# Side-chain changes in a minibinder for a Pieridae C2H2-type domain protein

The starting design is an 85-residue minibinder that meets its target, a C2H2-type domain-containing protein from Pieridae, through strands and loops. All structures and outcomes here are computed predictions, not laboratory measurements.

Target: MIPALRRPKVLTSNNSPIKFMILTLKNGKKLVVSSDSFHSIMNIEHKYNCMVCKTEFDFDDEHKANHKKLETHKQKLTLYPHKEDFEENLIRQLDTETCYCTICGVSLSTHSLMRHLSAGVHKMELIKAKNRAYTYKPLE

Starting design: GDVEELERLLPGFSEADLHPNHMMHLSDFVPDGVMSKLPEDARLIRFRKEDGKWYAKLYDRNGNLLEKMPLSEFIEIVKEAIEAQ

Co-folded model of the target and the binder:
């Protein structure tokens, strides 16, 4: 599976509590998504869930930051890369039945993927990710 | 059963979407008429089987649980919203 991304980079902007990452596609285009979404971490009922690791942990910033640094987590991200065929849509295939959309920060059935990609919510989130990249100012 | 009824009512829905590891946008499957009958802030849905019974769990965009209902109740809401259109 060829990864869709080059070197992801963390951004800090505008007193936002949300940490963002700039992602560069193989064609040179840039997208900006949240760090949590890149790491496949979702809040579900006040617990963090890492979708690539299939694990749950306490809803606090220190546990989340530590999880993102774990070597096992990094290996899982590499094992389930963003598929090149979906280009800017940033889709990880987690197993035969489950996909993760980094643009939207959601998990969904492989059966429903094409419906999701054509849906208005996904398209709007993709526009937001592109707009953030257009207005991006790198630290330093 | 309830699964087949939901597949009939929602053309984009399939049994695969009942998988408990899926946390999905409501709007991918549920038409606007049905959305207006659900909690105003509902954005995500997950299906869970608890004590042998299926539930629909509705969440806001931040993953906070807004409502948990038996799948049969969710189906009735869908039916009523479709009939009101």
């Amino acid at each position: 599976m060829i990864p869709a991304l080059r070197r992801p980079k963390v951004l800090t902007s505008n007193n936002s509590p949300i940490k963002f990452m700039i992602l560069t596609l193989k064609n040179g285009k840039k997208l900006v998504v949240s760090s949590d979404s890149f790491h496949s971490i979702m809040n579900i009922e006040h617990k963090y869930n890492c979708m690539v690791c299939k694990t749950e942990f306490d809803f606090d910033d220190e546990h989340k930051a530590n999880h993102k640094k774990l070597e096992t987590h990094k290996q899982k991200l590499t094992l389930y890369p963003h598929k090149e065929d979906f280009e800017e849509n940033l889709i990880r295939q987690l197993d035969t039945e489950t996909c993760y959309c980094t643009i939207c920060g959601v998990s969904l059935s492989t059966h429903s993927l094409m419906r999701h990609l054509s849906a208005g919510v996904h398209k709007m989130e993709l526009i937001k990710a592109k707009n953030r990249a257009y207005t991006y100012k790198p630290l330093e | 059963g309830d699964v087949e009824e939901l597949e009939r009512l929602l053309p984009g829905f399939s049994e695969a979407d009942l998988h408990p590891n899926h946390m999905m946008h409501l709007s991918d499957f549920v038409p606007d008429g049905v959305m207006s009958k659900l909690p105003e802030d509902a954005r995500l849905i997950r299906f869970r089987k608890e004590d042998g019974k299926w539930y629909a769990k509705l969440y806001d965009r931040n993953g906070n649980l807004l409502e948990k209902m038996p799948l049969s109740e969710f189906i009735e809401i869908v039916k009523e919203a479709i009939e009101a259109q």

The binder's first strand pairs with the target backbone at S107. Binder loops reach target H111, S112, R115 and H116, while the second and third strands face target I44 and E45. Mutations refer to the binder, and each variant is built on and compared with the baseline, the best design so far.

Variant 1. Given D28→E and L44→Q, the variant is expected to bind about as well as the baseline. The longer E28 keeps its hydrogen bond to target H116 and trades a backbone hydrogen bond with target R115 for a salt bridge. Q44, like the leucine, only grazes the target. Neither is retained.

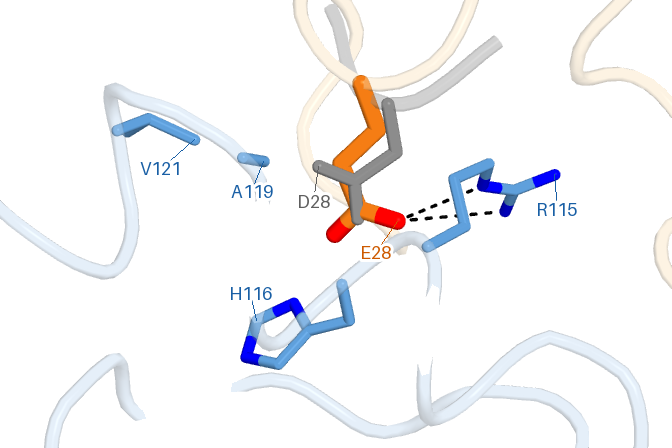
D28→E near target R115 and H116, with the old side chain gray, the new one orange and target residues blue. In every panel, a dashed line is a polar contact in that particular model; the discussion ignores those that don't recur across predictions.

Variant 2. For D17→N with M24→L, the prediction is much weaker binding. Loop residue D17 hydrogen-bonds to target S109 and S112, and first-strand M24 packs against target L108. Losing the charge or the flexible methionine could matter, but the variant's placement is too uncertain to assign new contacts.

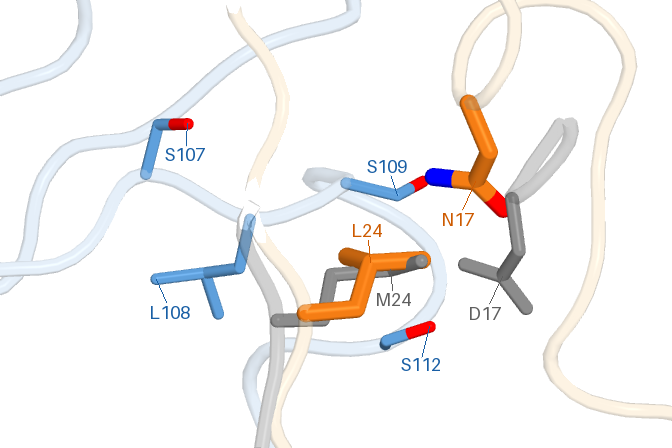
D17→N and M24→L near target L108, S109 and S112.

Variant 3. If A16→V and R46→A are applied, predicted binding falls sharply. V16 gains packing against target H111, but alanine on the second strand cannot form the salt bridge R46 makes with target E45. Removing that long side chain or crowding the loop with valine could be responsible.

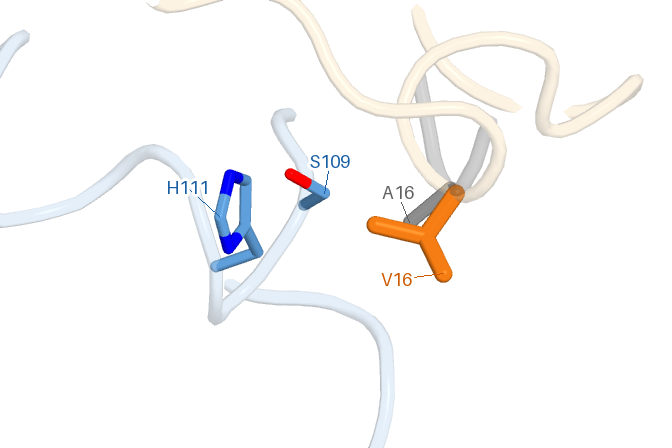
A16→V near target S109 and H111.

Variant 4. With H19→E and D28→Y introduced, the design becomes a far weaker binder in the model. E19 loses a marginal contact with target E97, whose like charge may repel it. Y28 still packs against target H116 but loses the hydrogen bonds to it and target R115, suggesting a poor fit for a bulky ring.

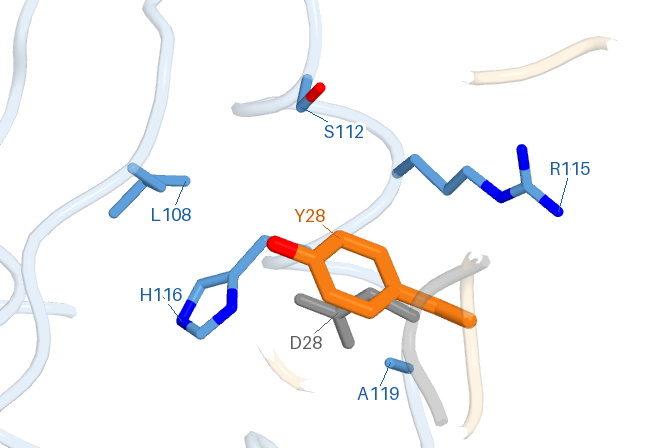
D28→Y near target R115 and H116.

Variant 5. Given G12→P and F29→I, the variant is expected to roughly match the baseline. P12 packs against target R115, which the glycine only brushes, and position 29 stays peripheral. These loop changes appear tolerated, but neither is kept.

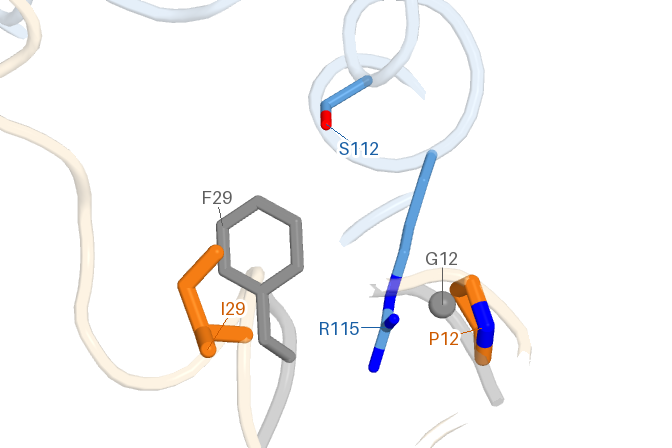
G12→P and F29→I near target S112 and R115.

Variant 6. The likely result of H22→N with L44→R is better predicted binding. The smaller N22 gives up contacts with target T98 and S109 but still packs against target L108. On the second strand, R44 turns a marginal contact into packing against target V106 and hydrogen bonds to the backbone of target C104 and G105, whose carbonyls suit a long donor. Either mutation may contribute, and both enter the baseline.

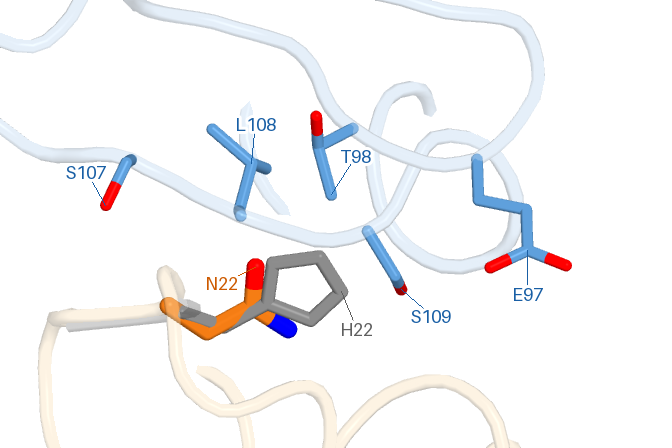
H22→N near target T98, L108 and S109.

Variant 7. If N22→H and K57→Y are applied, modelled binding drops steeply. H22 recovers its original contacts, including the hydrogen bond to target T98. On the third strand, the uncharged Y57 loses the lysine's salt bridge to target E45, a plausible cost, though the reversion may share the blame.

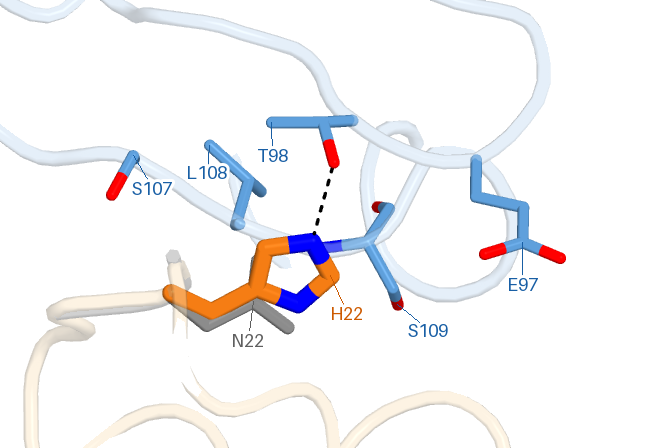
N22→H near target T98, L108 and S109.

Variant 8. Once M23→Q and K57→Y are introduced, the design is predicted to bind far more weakly. Q23 preserves the strand pairing with target S107 and the packing against target M42 and I44. Binder R44 loses its bond to target G105, and the salt bridge from position 57 is again absent.

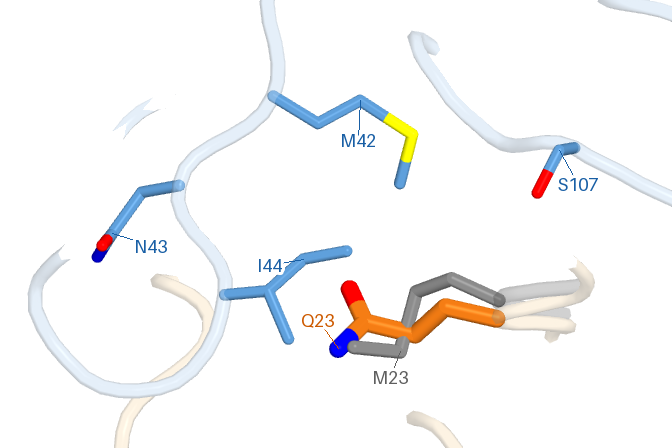
M23→Q near target M42, I44 and S107.

Variant 9. Given D28→Q and K57→Y, the variant is expected to fall short of the baseline. Neutral Q28 holds target H116 but loses the backbone hydrogen bond with target R115. Every variant carrying Y57 fares worse, which points to the lysine's charge, although K57→Y is never tested alone.

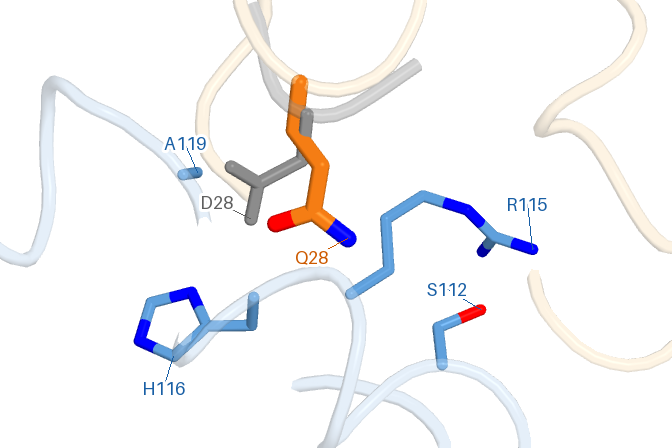
D28→Q near target R115 and H116.

Variant 10. For M23→L with R46→M, the computed outcome is much weaker binding. L23 keeps the methionine's contacts, while M46 replaces the salt bridge to target E45 with packing against target I44. Lost charge or leucine's branched shape may contribute, but the contacts do not settle which.

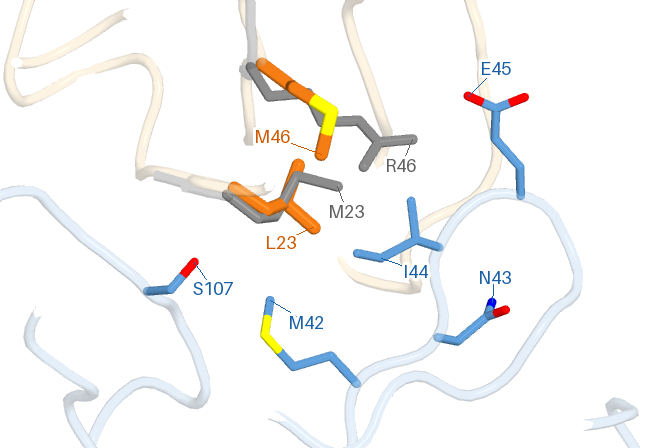
M23→L and R46→M near target M42, I44, E45 and S107.

Variant 11. If M23→Y and H25→N are applied, predicted binding goes up. Y23 retains the strand pairing and lays an aromatic ring against target M42 and I44. Further along that strand, the smaller N25 only skims target C104, V106 and V121, where histidine packs, and binder R44 loses its bond to target G105. The contacts do not explain the gain. Both mutations join the baseline.

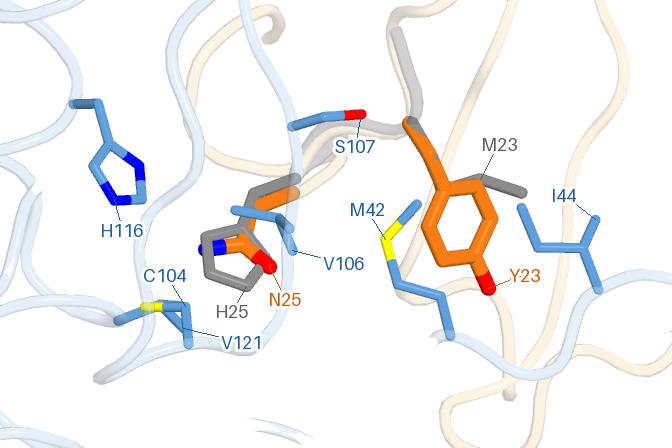
M23→Y and H25→N near target M42, I44, C104, V106 and V121.

Variant 12. With Y23→N and S27→R introduced, the design is modelled as neither a tighter nor a weaker binder. N23 keeps the tyrosine's contacts, and R27 adds loop packing against target V121. Binder R46 shifts from its salt bridge with target E45 to packing against target I44, so that bridge seems dispensable here. The baseline stands.

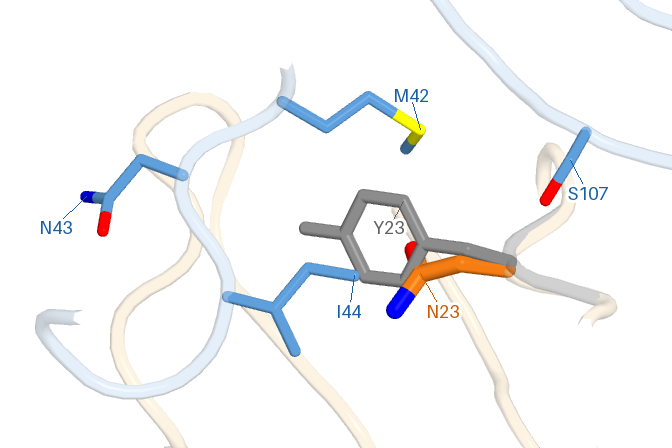
Y23→N near target M42, I44 and S107.

Variant 13. Given N22→H and Y23→M, the variant is expected to bind less well than the baseline. H22 regains target T98 and S109, and M23 keeps the same partners. Target R115 gains a backbone hydrogen bond from binder P11 but loses the baseline's links to binder G12 and D17. Extra contacts at position 22 again bring no evident benefit.

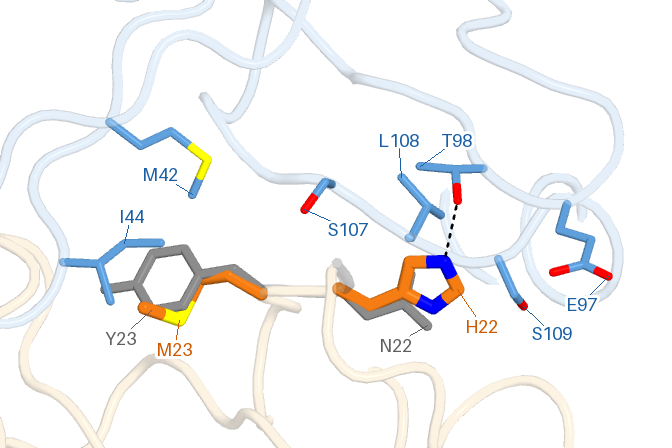
N22→H and Y23→M near target M42, I44, T98 and L108.

Variant 14. The predicted result of Y59→I with L65→N is far weaker binding. Third-strand Y59 packs against target I44 and E45 and hydrogen-bonds to the latter, whereas I59 makes no stable contact. N65 adds a hydrogen bond to target E45 while keeping the leucine's packing, which probably cannot replace tyrosine's ring and hydroxyl.

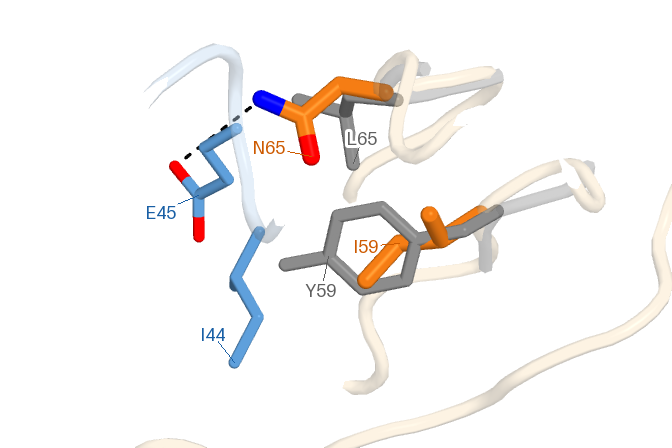
Y59→I and L65→N near target I44 and E45.

Variant 15. If S14→H and Y23→F are applied, computed binding stays about level. H14 packs against target H111 as the serine does, and F23 reproduces the tyrosine's contacts, suggesting that the hydroxyl at position 23 is unnecessary. Neither is adopted.

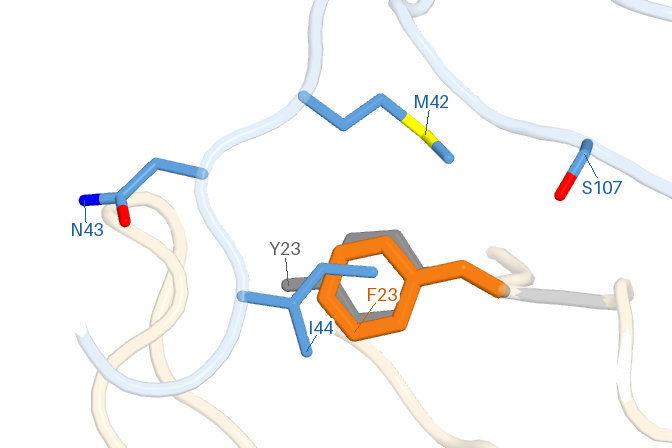
Y23→F near target M42, I44 and S107.

Variant 16. Once F13→N and D17→E are introduced, the design becomes a weaker binder in the prediction. N13 gains a hydrogen bond to target R115, which the phenylalanine hardly reaches. E17 keeps its bonds to target S112 and R115 but loses target S109, so the shorter aspartate may fit the serine pair better.

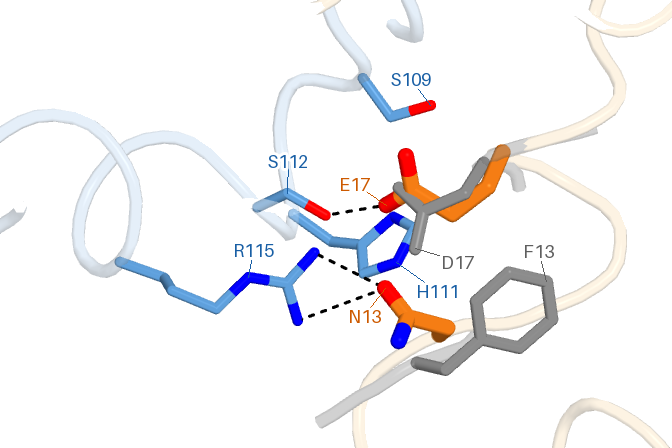
F13→N and D17→E near target S109, S112 and R115.

Variant 17. Given N21→D and Y23→M, the variant is expected to roughly equal the baseline. D21 keeps the backbone hydrogen bond with target S107 and adds a salt bridge to target K54, while M23 preserves the tyrosine's contacts. The mutations may be individually neutral or may offset each other, and neither is kept.

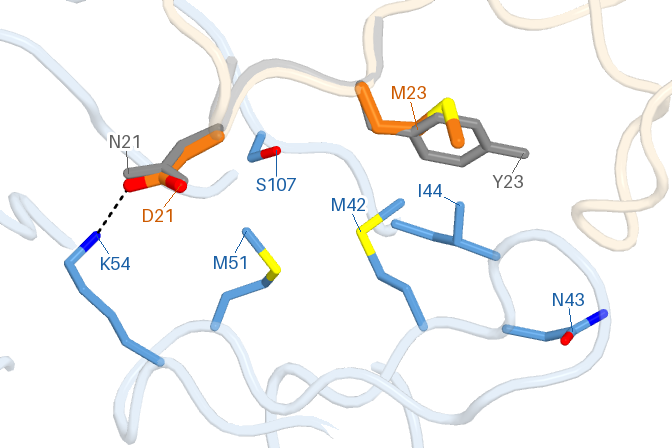
N21→D and Y23→M near target M42, I44, K54 and S107.

Variant 18. For F13→L with R46→M, the prediction is little change in binding. L13 loses a faint contact with target R115, and M46 again swaps the bridge to target E45 for packing against target I44. That swap alone therefore seems unlikely to explain variant 10, although the baseline differs. Neither mutation is retained.

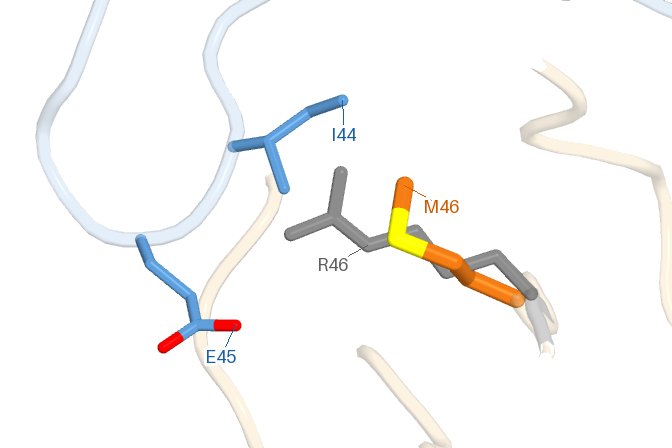
R46→M near target I44 and E45.

Variant 19. If S14→D and E73→R are applied, predicted binding stays essentially flat. D14 still packs against target H111, and position 73, in the third helix, makes no stable target contact with either charge. The baseline is unchanged.

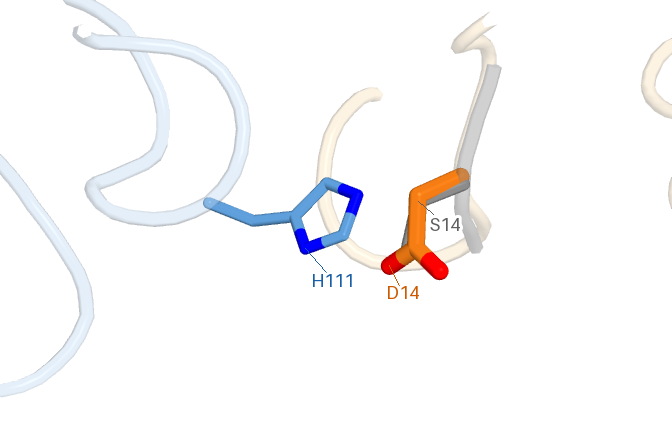
S14→D near target H111.

The best design overall is variant 11, carrying H22→N, M23→Y, H25→N and L44→R. It is predicted to bind far better than the starting design, with a confidently modelled interface.

Final design: GDVEELERLLPGFSEADLHPNNYMNLSDFVPDGVMSKLPEDARRIRFRKEDGKWYAKLYDRNGNLLEKMPLSEFIEIVKEAIEAQ

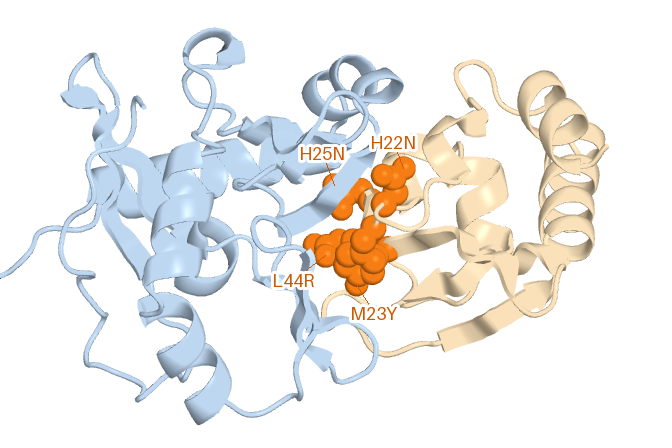
The final complex, with the target pale blue, the binder pale orange and side chains that differ from the start as orange spheres.

Because mutations come in pairs, preferences at single positions remain inferences. The predictions favor a binder strand paired with target S107, with position 23 covering target M42 and I44. Tyrosine, phenylalanine, methionine and asparagine all appear workable there, while glutamine and leucine occur only in poorer variants. They also favor compact asparagines at binder positions 22 and 25, M24 against target L108, and a long donor at binder position 44 reaching the backbone of target C104.

Around target E45, the predictions favor the positive charge of binder K57 and the ring and hydroxyl of Y59, while binder position 46 can accept methionine in place of arginine. Around target S109, S112, R115 and H116, they favor acids: aspartate at binder position 17, and aspartate or glutamate at 28. Binder positions 14 and 73 appear permissive. The changes to avoid are neutralizing or lengthening D17, placing a bulky ring at 28, cutting R46 to alanine, and removing the charge of K57 or the aromatic side chain of Y59.